Scientist: How does a nanobody grip a helical surface where acidic side chains surround a few hydrophobic ones? The target is a Rho termination factor N-terminal domain-containing protein from Araneoidea, and numbering runs sequentially along each chain, with no antibody scheme.

Target: MAGIAKLKKDELKLVAEEIGLAVTESMKKSEIRRLIEESEVFINDNETVQDAIDQVLEEKKNQKSDQDGQIELERLKLERIKVELELAQLKANNTGISFDHGRKNETEVSMEVLIKSI

Starting nanobody: QVQLVESGGGLVQPGGSLRLSCAASGFTSIHHPTGWYRQAPGKQRELVARFFASGRERYADSVKGRFTISGDNAKNTVYLQMNSLKPEDTAVYYCNAYAYSAEDPRRGYRYWGQGTQVTVSS

Backbone model:
């Protein structure tokens, strides 16, 4: 059972607001916790406070999971762009070396090594 | 004086719908959790739905998907829309709210309405 003792300040603020308590911008974490713990609803209807805690934590978990997914998607897009840029650079180099007599193209060897190193 | 008045109960056939209202008076700008509870004959009063100050909602498992709690802060009223009613929903429905002391918001009282009868029967 999640209690209020482990909640962060922003979570405590959200819980207090859910149960109708006024929180000011100047209140410290400890002041918000005490406001909740001394409230009538905490003392006499603890089930309601537990429901509020659960709701706040679930909403934050869902928001973080959505944000983490979006960050990972953007990271993958950037990695794709990096690979495409490297490939375009290799193609430009290969075009400029196409007439090397009697030797295998160094750009072609470098591309094979790069692919293997990935 | 602080008063909660439920209305909207009645007799309805299985599968029918009702909308309960809980009007609050004597409250001075109080925005803390309200709820709907019900009590069937010979049973304990049980939570049906809870409405938090933010507008967030919680439901008993037995009513999820069928009942919806909502509020109108301008009218100081909380509603319970009950759809797909079943005979086991037959009960007296009560709303509750808190009134906090103006001097110390940590001190307050839990208030209940008189109740409104809901009967689901063919």
């Amino acid at each position: 059972m999640a209690g209020i003792a482990k909640l962060k300040k922003d979570e405590l603020k959200l819980v207090a607001e859910e149960i109708g308590l006024a929180v000011t911008e100047s209140m410290k974490k400890s002041e918000i916790r005490r406001l909740i713990e001394e409230s009538e609803v905490f003392i006499n209807d603890n089930e309601t406070v537990q429901d509020a805690i659960d709701q706040v934590l679930e909403e934050k978990k869902n928001q973080k999971s959505d944000q983490d997914g979006q960050i990972e998607l953007e990271r993958l897009k950037l990695e794709r762009i990096k690979v495409e840029l490297e490939l375009a650079q290799l193609k430009a180099n290969n075009t400029g070396i196409s007439f090397d007599h009697g030797r295998k193209n160094e750009t072609e060897v470098s591309m094979e090594v790069l692919i293997k190193s990935i | 004086q602080v008063q909660l008045v439920e209305s909207g109960g009645g007799l309805v056939q299985p599968g029918g719908s009702l909308r309960l209202s809980c009007a609050a008076s004597g409250f001075t700008s109080i925005h803390h959790p309200t709820g709907w509870y019900r009590q069937a004959p010979g049973k304990q009063r049980e939570l049906v739905a809870r409405f938090f100050a933010s507008g967030r909602e919680r439901y008993a498992d037995s009513v999820k998907g069928r009942f919806t709690i909502s509020g109108d802060n301008a009218k100081n009223t909380v509603y319970l829309q009950m759809n797909s009613l079943k005979p086991e929903d037959t009960a007296v429905y009560y709303c509750n709210a808190y009134a906090y002391s103006a001097e110390d918001p940590r001190r307050g009282y839990r208030y209940w309405g008189q109740g409104t009868q809901v009967t689901v029967s063919s």

Colleague: It has to cover the nonpolar patches while giving nearby carboxylates polar partners or access to water. All structures and binding changes here are computed, not measured. Each step is compared with the reference, the best design so far.

Scientist: What does H32->Y do in the binder's CDR1?

Colleague: Predicted affinity is about the same, so the reference stays. Histidine only grazes target I19 and G20, and tyrosine adds just a light touch on E18. Binder Y98 also loses its packing against target E40.

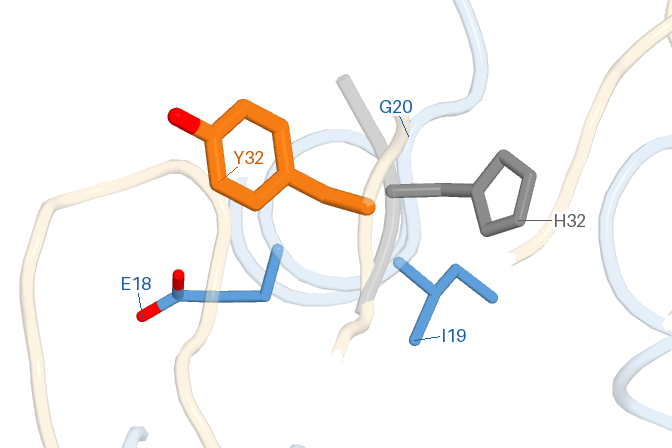
H32->Y beside target E18, I19 and G20, with the old side chain gray, the new one orange and target residues blue. In every panel, a dashed line is a polar contact in that particular model; the text follows the consensus of the predictions, so the two can differ.

Scientist: And Y98->K, in CDR3?

Colleague: The calculation disfavors it, and Y98 stays. Tyrosine rests against target E40 and V41 and hydrogen-bonds to D45, while the lysine variant has no reliable pose. A positive charge looks apt near two acids, but probably cannot replace a ring's broad contact with valine.

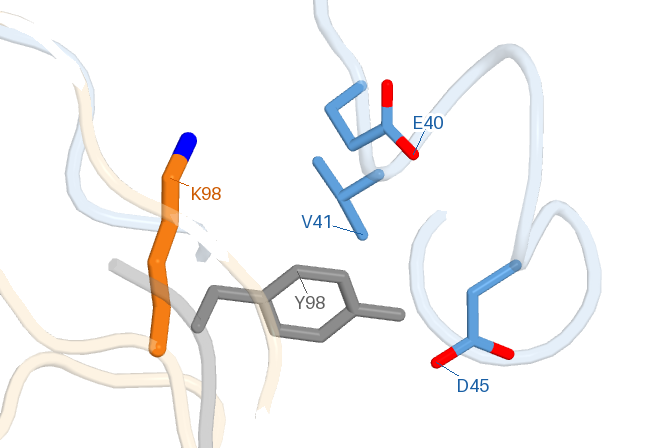
Y98->K laid onto the earlier pose, with target E40, V41 and D45.

Scientist: What about F52->W in CDR2?

Colleague: It is a poorer predicted binder and is dropped. Phenylalanine lies against target E18, D51 and A52. With tryptophan the model cannot place the binder confidently, perhaps because the larger ring does not fit that space.

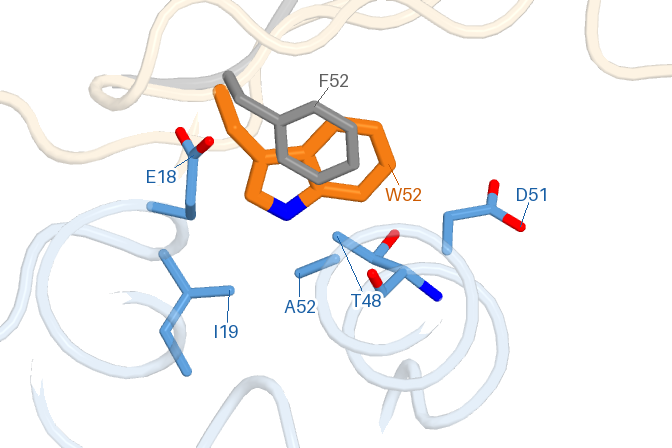
F52->W laid onto the earlier pose, with target E18, I19, T48, D51 and A52.

Scientist: How does R58->Y fare, also in CDR2?

Colleague: By the model it is less likely to bind, so R58 remains. Arginine hydrogen-bonds to target Q55, and the variant's pose is uncertain. A flexible, positive side chain plausibly suits this acidic helix better than a stiff, neutral ring.

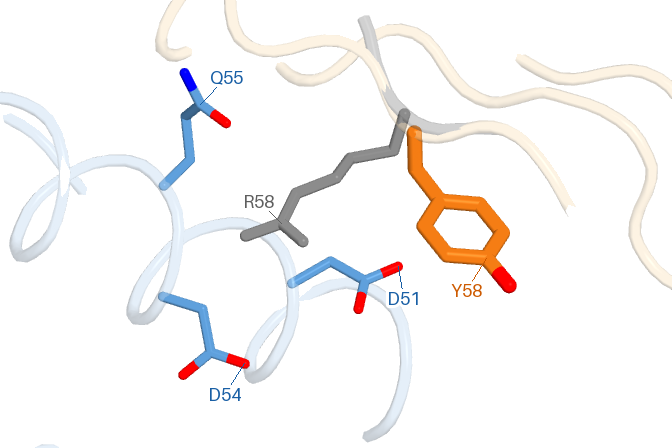
R58->Y laid onto the earlier pose, with target D51, D54 and Q55.

Scientist: And S54->Y, in the same loop?

Colleague: Predicted affinity is lower, and we keep serine. It hydrogen-bonds to target E18 through both backbone and side chain. No dependable pose emerges for tyrosine, whose hydroxyl probably sits too far out to reproduce that close pairing.

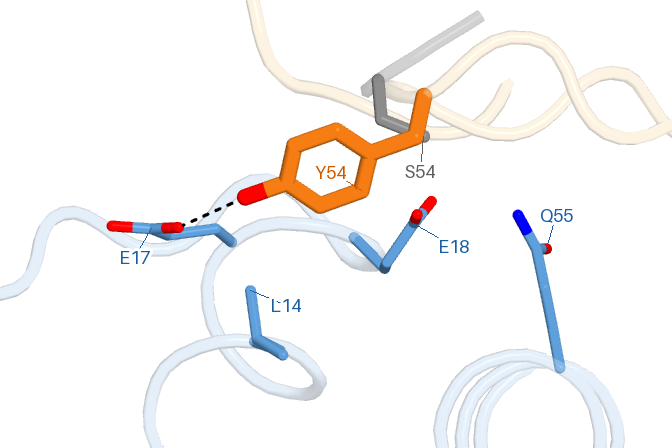
S54->Y with target L14, E17, E18 and Q55.

Scientist: What happens with D104->N + G108->Q + R110->E, all in CDR3?

Colleague: The calculation strongly favors the combination, which becomes the reference. Position 104 has no steady contact before or after. G108 only brushes target E40, whereas Q108 hydrogen-bonds to the backbone of I19 and G20 and packs against L21. R110 forms a salt bridge with target D45, while E110 makes a backbone hydrogen bond with E40 and both packs and hydrogen-bonds with N44.

Elsewhere, binder Y37 in the framework gains a hydrogen bond to D45, F52 shifts from target A52 to T48, P33 loses T48, and R56 replaces R50 in pairing with target D51. The new hydrogen bonds may anchor CDR3, but no single replacement can take the credit.

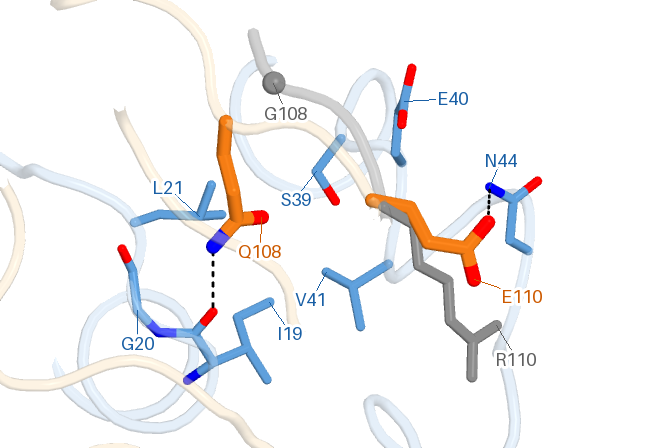
G108->Q + R110->E, with the old binder laid onto the new pose beside target I19, G20, L21, S39, E40, V41 and N44.

Scientist: What about R56->M + Y100->A + Q108->R, across CDR2 and CDR3?

Colleague: That is a far poorer predicted binder, and none of it is kept. In the reference, R56 forms salt bridges with target E18 and D51 and packs against Q55. Y100 and Q108 both cover target L21 and hydrogen-bond to the backbone around it. The variant has no trustworthy pose. Methionine lacks the charge, alanine lacks the ring and arginine lacks the amide, but their effects cannot be separated.

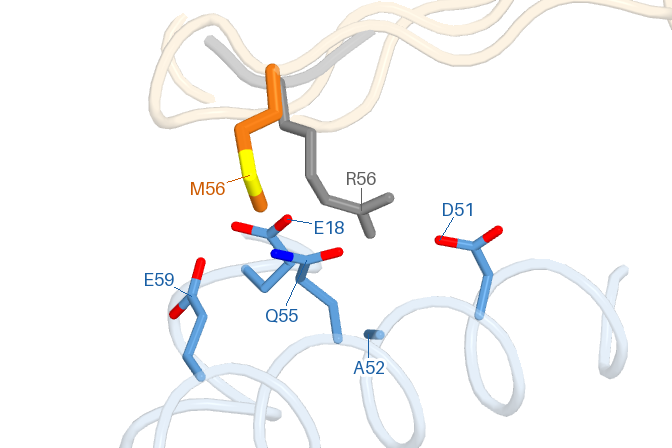
R56->M laid onto the earlier pose, with target E18, D51, A52, Q55 and E59.

Scientist: Does Y109->M in CDR3 change anything?

Colleague: The calculation is essentially indifferent, so Y109 stays. Both side chains lean on target E40, which suggests that this contact needs no aromatic ring.

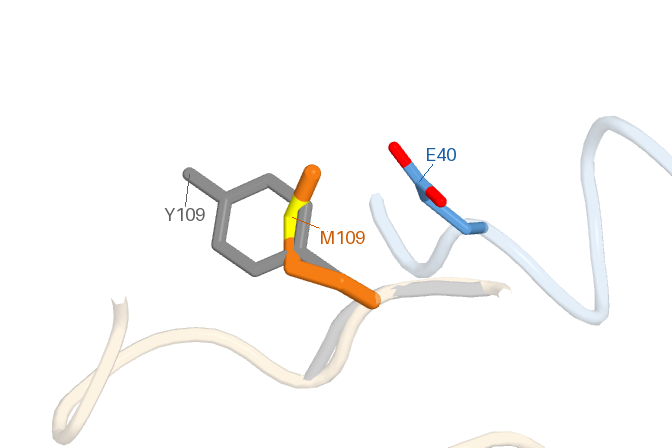
Y109->M beside target E40.

Scientist: And H32->G, in CDR1?

Colleague: It is more likely to bind, by the model, and becomes the reference. Histidine has no steady contact in this design, and glycine only skims target I19 and G20. Nearby, binder P33 packs against target T48 and S54 makes a backbone hydrogen bond with E18, though R50 loses its packing on T48. The loop may settle differently, but position 32's own contacts do not explain the gain.

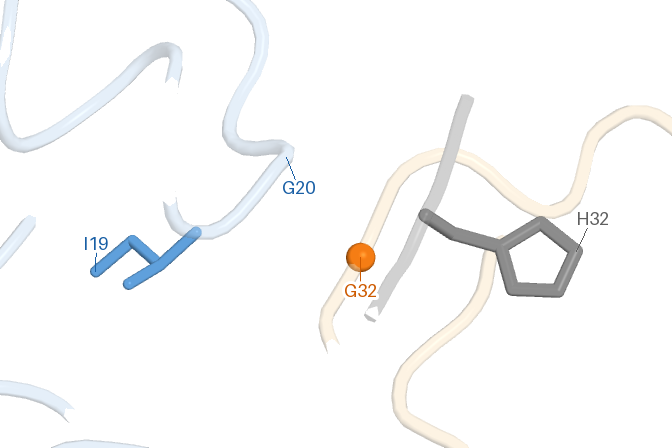
H32->G beside target I19 and G20.

Scientist: What does P33->L do next door?

Colleague: Predicted affinity is higher, and leucine is carried forward. Proline touches target I19 and T48, and leucine keeps both while reaching V41. Its longer, branched side chain probably fills this hydrophobic patch more completely. Binder R50 also regains its packing on T48, and Y100 settles against target A22.

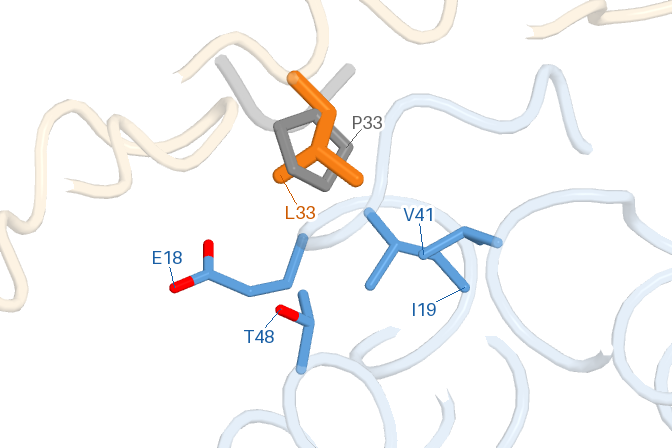
P33->L with target E18, I19, V41 and T48.

Scientist: How about E103->G in CDR3?

Colleague: The model rates it about equally, and E103 remains. Neither residue holds a contact with the target, so this acid may be too remote for its removal to matter.

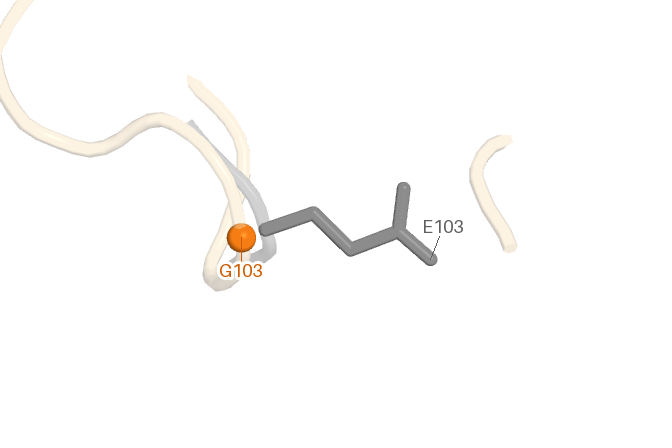
E103->G, with no target residue close enough to draw.

Scientist: And R106->Y, along the same loop?

Colleague: It is neither favored nor disfavored, so the reference stands. R106 pairs with target E38 in the starting design, but has no lasting contact in the current one. Tyrosine finds none either.

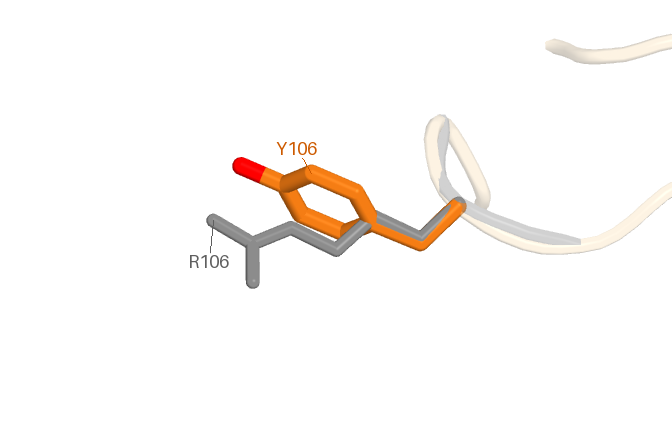
R106->Y, with no target residue near enough to show.

Scientist: What comes of E110->Q, near the end of CDR3?

Colleague: Predicted affinity hardly moves, and we keep E110. Glutamine preserves the hydrogen bonds with target E40 and N44 and removes a like-charge encounter with E40. However, it gives up packing on both, and binder R50 loses its hold on target T48. These changes may cancel, and the negative charge itself appears unnecessary.

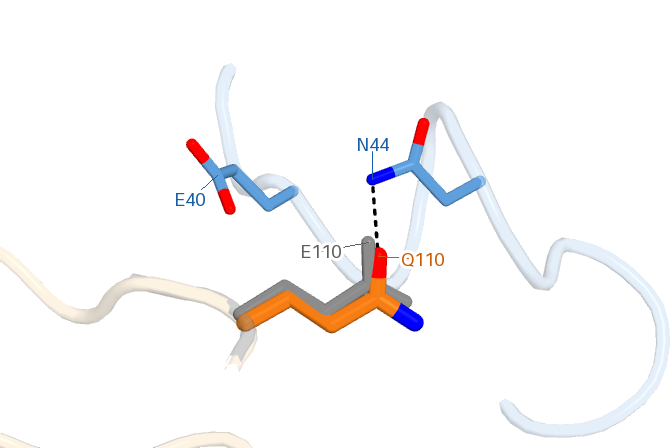
E110->Q with target E40 and N44.

Scientist: What about F52->G in CDR2?

Colleague: The model finds it much less likely to bind, so phenylalanine stays. The ring packs against target E18, T48 and D51, whereas glycine scarcely reaches E18. Binder R56 trades target D51 for E59, and R107 gains a hydrogen bond to the target backbone at E38, without making up the loss. Taken with tryptophan, this suggests a space that needs filling by a side chain about the size of phenylalanine.

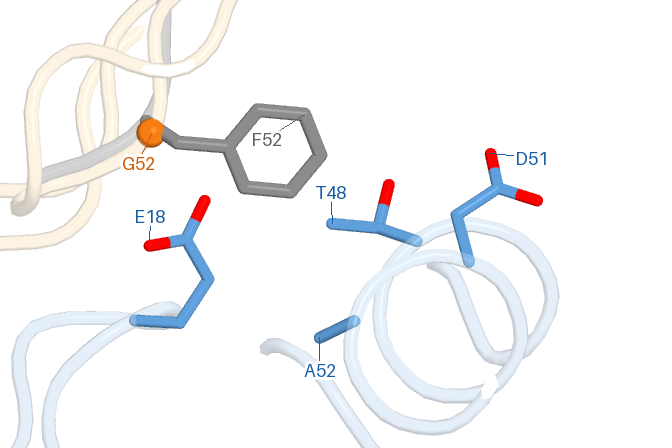
F52->G with target E18, T48, D51 and A52.

Scientist: And G32->Y, in CDR1?

Colleague: It is a comparable predicted binder, and G32 remains. Glycine lightly touches target E18 and G20, and tyrosine only G20. Since a large ring is tolerated, glycine's earlier advantage over histidine is hard to attribute simply to small size.

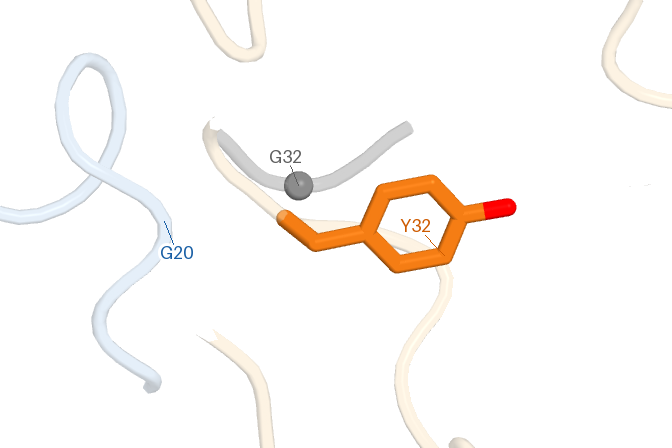
G32->Y beside target G20.

Scientist: How does I30->S + T34->M + Y109->D fare, across CDR1 and CDR3?

Colleague: Predicted affinity is roughly unchanged, and the reference holds. Positions 30 and 34 have no steady target contact with either residue. Y109 now just grazes target E40, and aspartate puts a like charge near it. Any repulsion may be softened by water or offset by the other replacements.

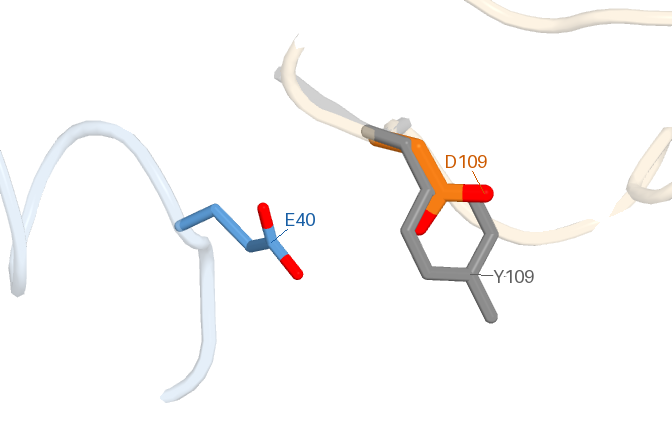
Y109->D beside target E40.

Scientist: What does R56->N do in CDR2?

Colleague: By the model it is about as likely to bind, so R56 stays. Asparagine gives up the salt bridges with target E18 and D51, but hydrogen-bonds to E18 and still packs against Q55. Binder F52 shifts from D51 to A52. A neutral donor seems sufficient, so losing this charge is unlikely to be the whole explanation for the earlier triple replacement containing methionine.

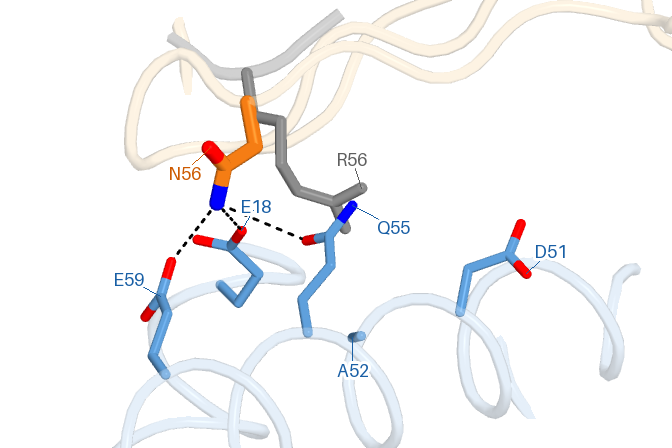
R56->N with target E18, D51, A52, Q55 and E59.

Scientist: And Y109->N, in CDR3?

Colleague: The calculation shows no clear preference, and Y109 is retained. Both residues make only glancing contact with target E40. Binder R107 gains a salt bridge to E40, with no evident predicted benefit.

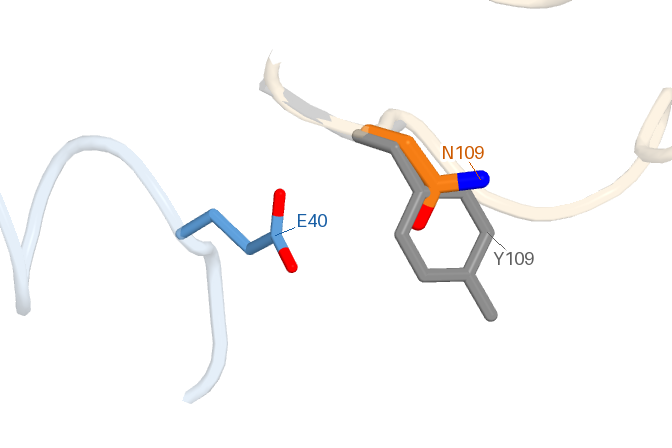
Y109->N beside target E40.

Scientist: Which design comes out best overall?

Colleague: The one carrying H32->G + P33->L + D104->N + G108->Q + R110->E. It is a far better predicted binder than the start, and its interface is modelled with confidence.

Final nanobody: QVQLVESGGGLVQPGGSLRLSCAASGFTSIHGLTGWYRQAPGKQRELVARFFASGRERYADSVKGRFTISGDNAKNTVYLQMNSLKPEDTAVYYCNAYAYSAENPRRQYEYWGQGTQVTVSS

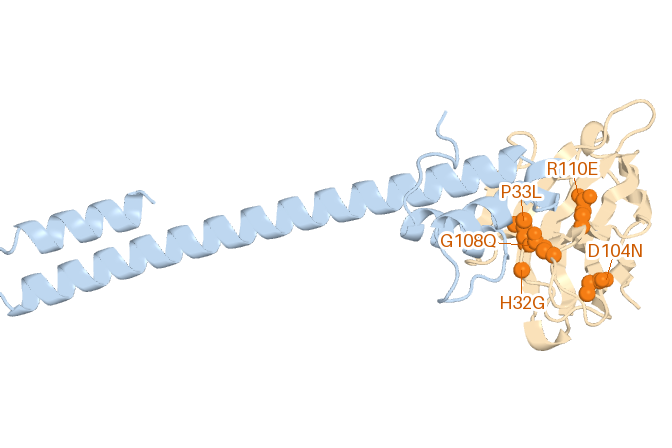
The whole final complex, with the target pale blue, the binder pale orange and side chains that differ from the start as orange spheres.

Scientist: So what does this target want from a binder?

Colleague: The predictions favor well-fitted packing with polar partners around it. On the binder, that means leucine at 33 against target I19, V41 and T48, phenylalanine at 52 against E18, T48 and D51, and tyrosine at 98 over E40 and V41. Serine at 54 and the backbone of A53 hold target E18, while arginine at 58 pairs with D51. Position 56 accepts arginine or asparagine as a donor to E18.

Binder Y37 and R50 meet target D45, and Y100 and Q108 cover L21 and hydrogen-bond to the neighboring backbone, though none of these four is tested alone. At 110, either glutamate or glutamine serves target N44. Glycine is favored over histidine at 32, with tyrosine comparable to glycine, and positions 103, 106 and 109 tolerate the replacements tried.

The predictions argue against glycine or tryptophan at 52, tyrosine at 54 or 58, and lysine at 98. Even on this acidic surface, they give no reason to trade a well-seated ring for a positive charge.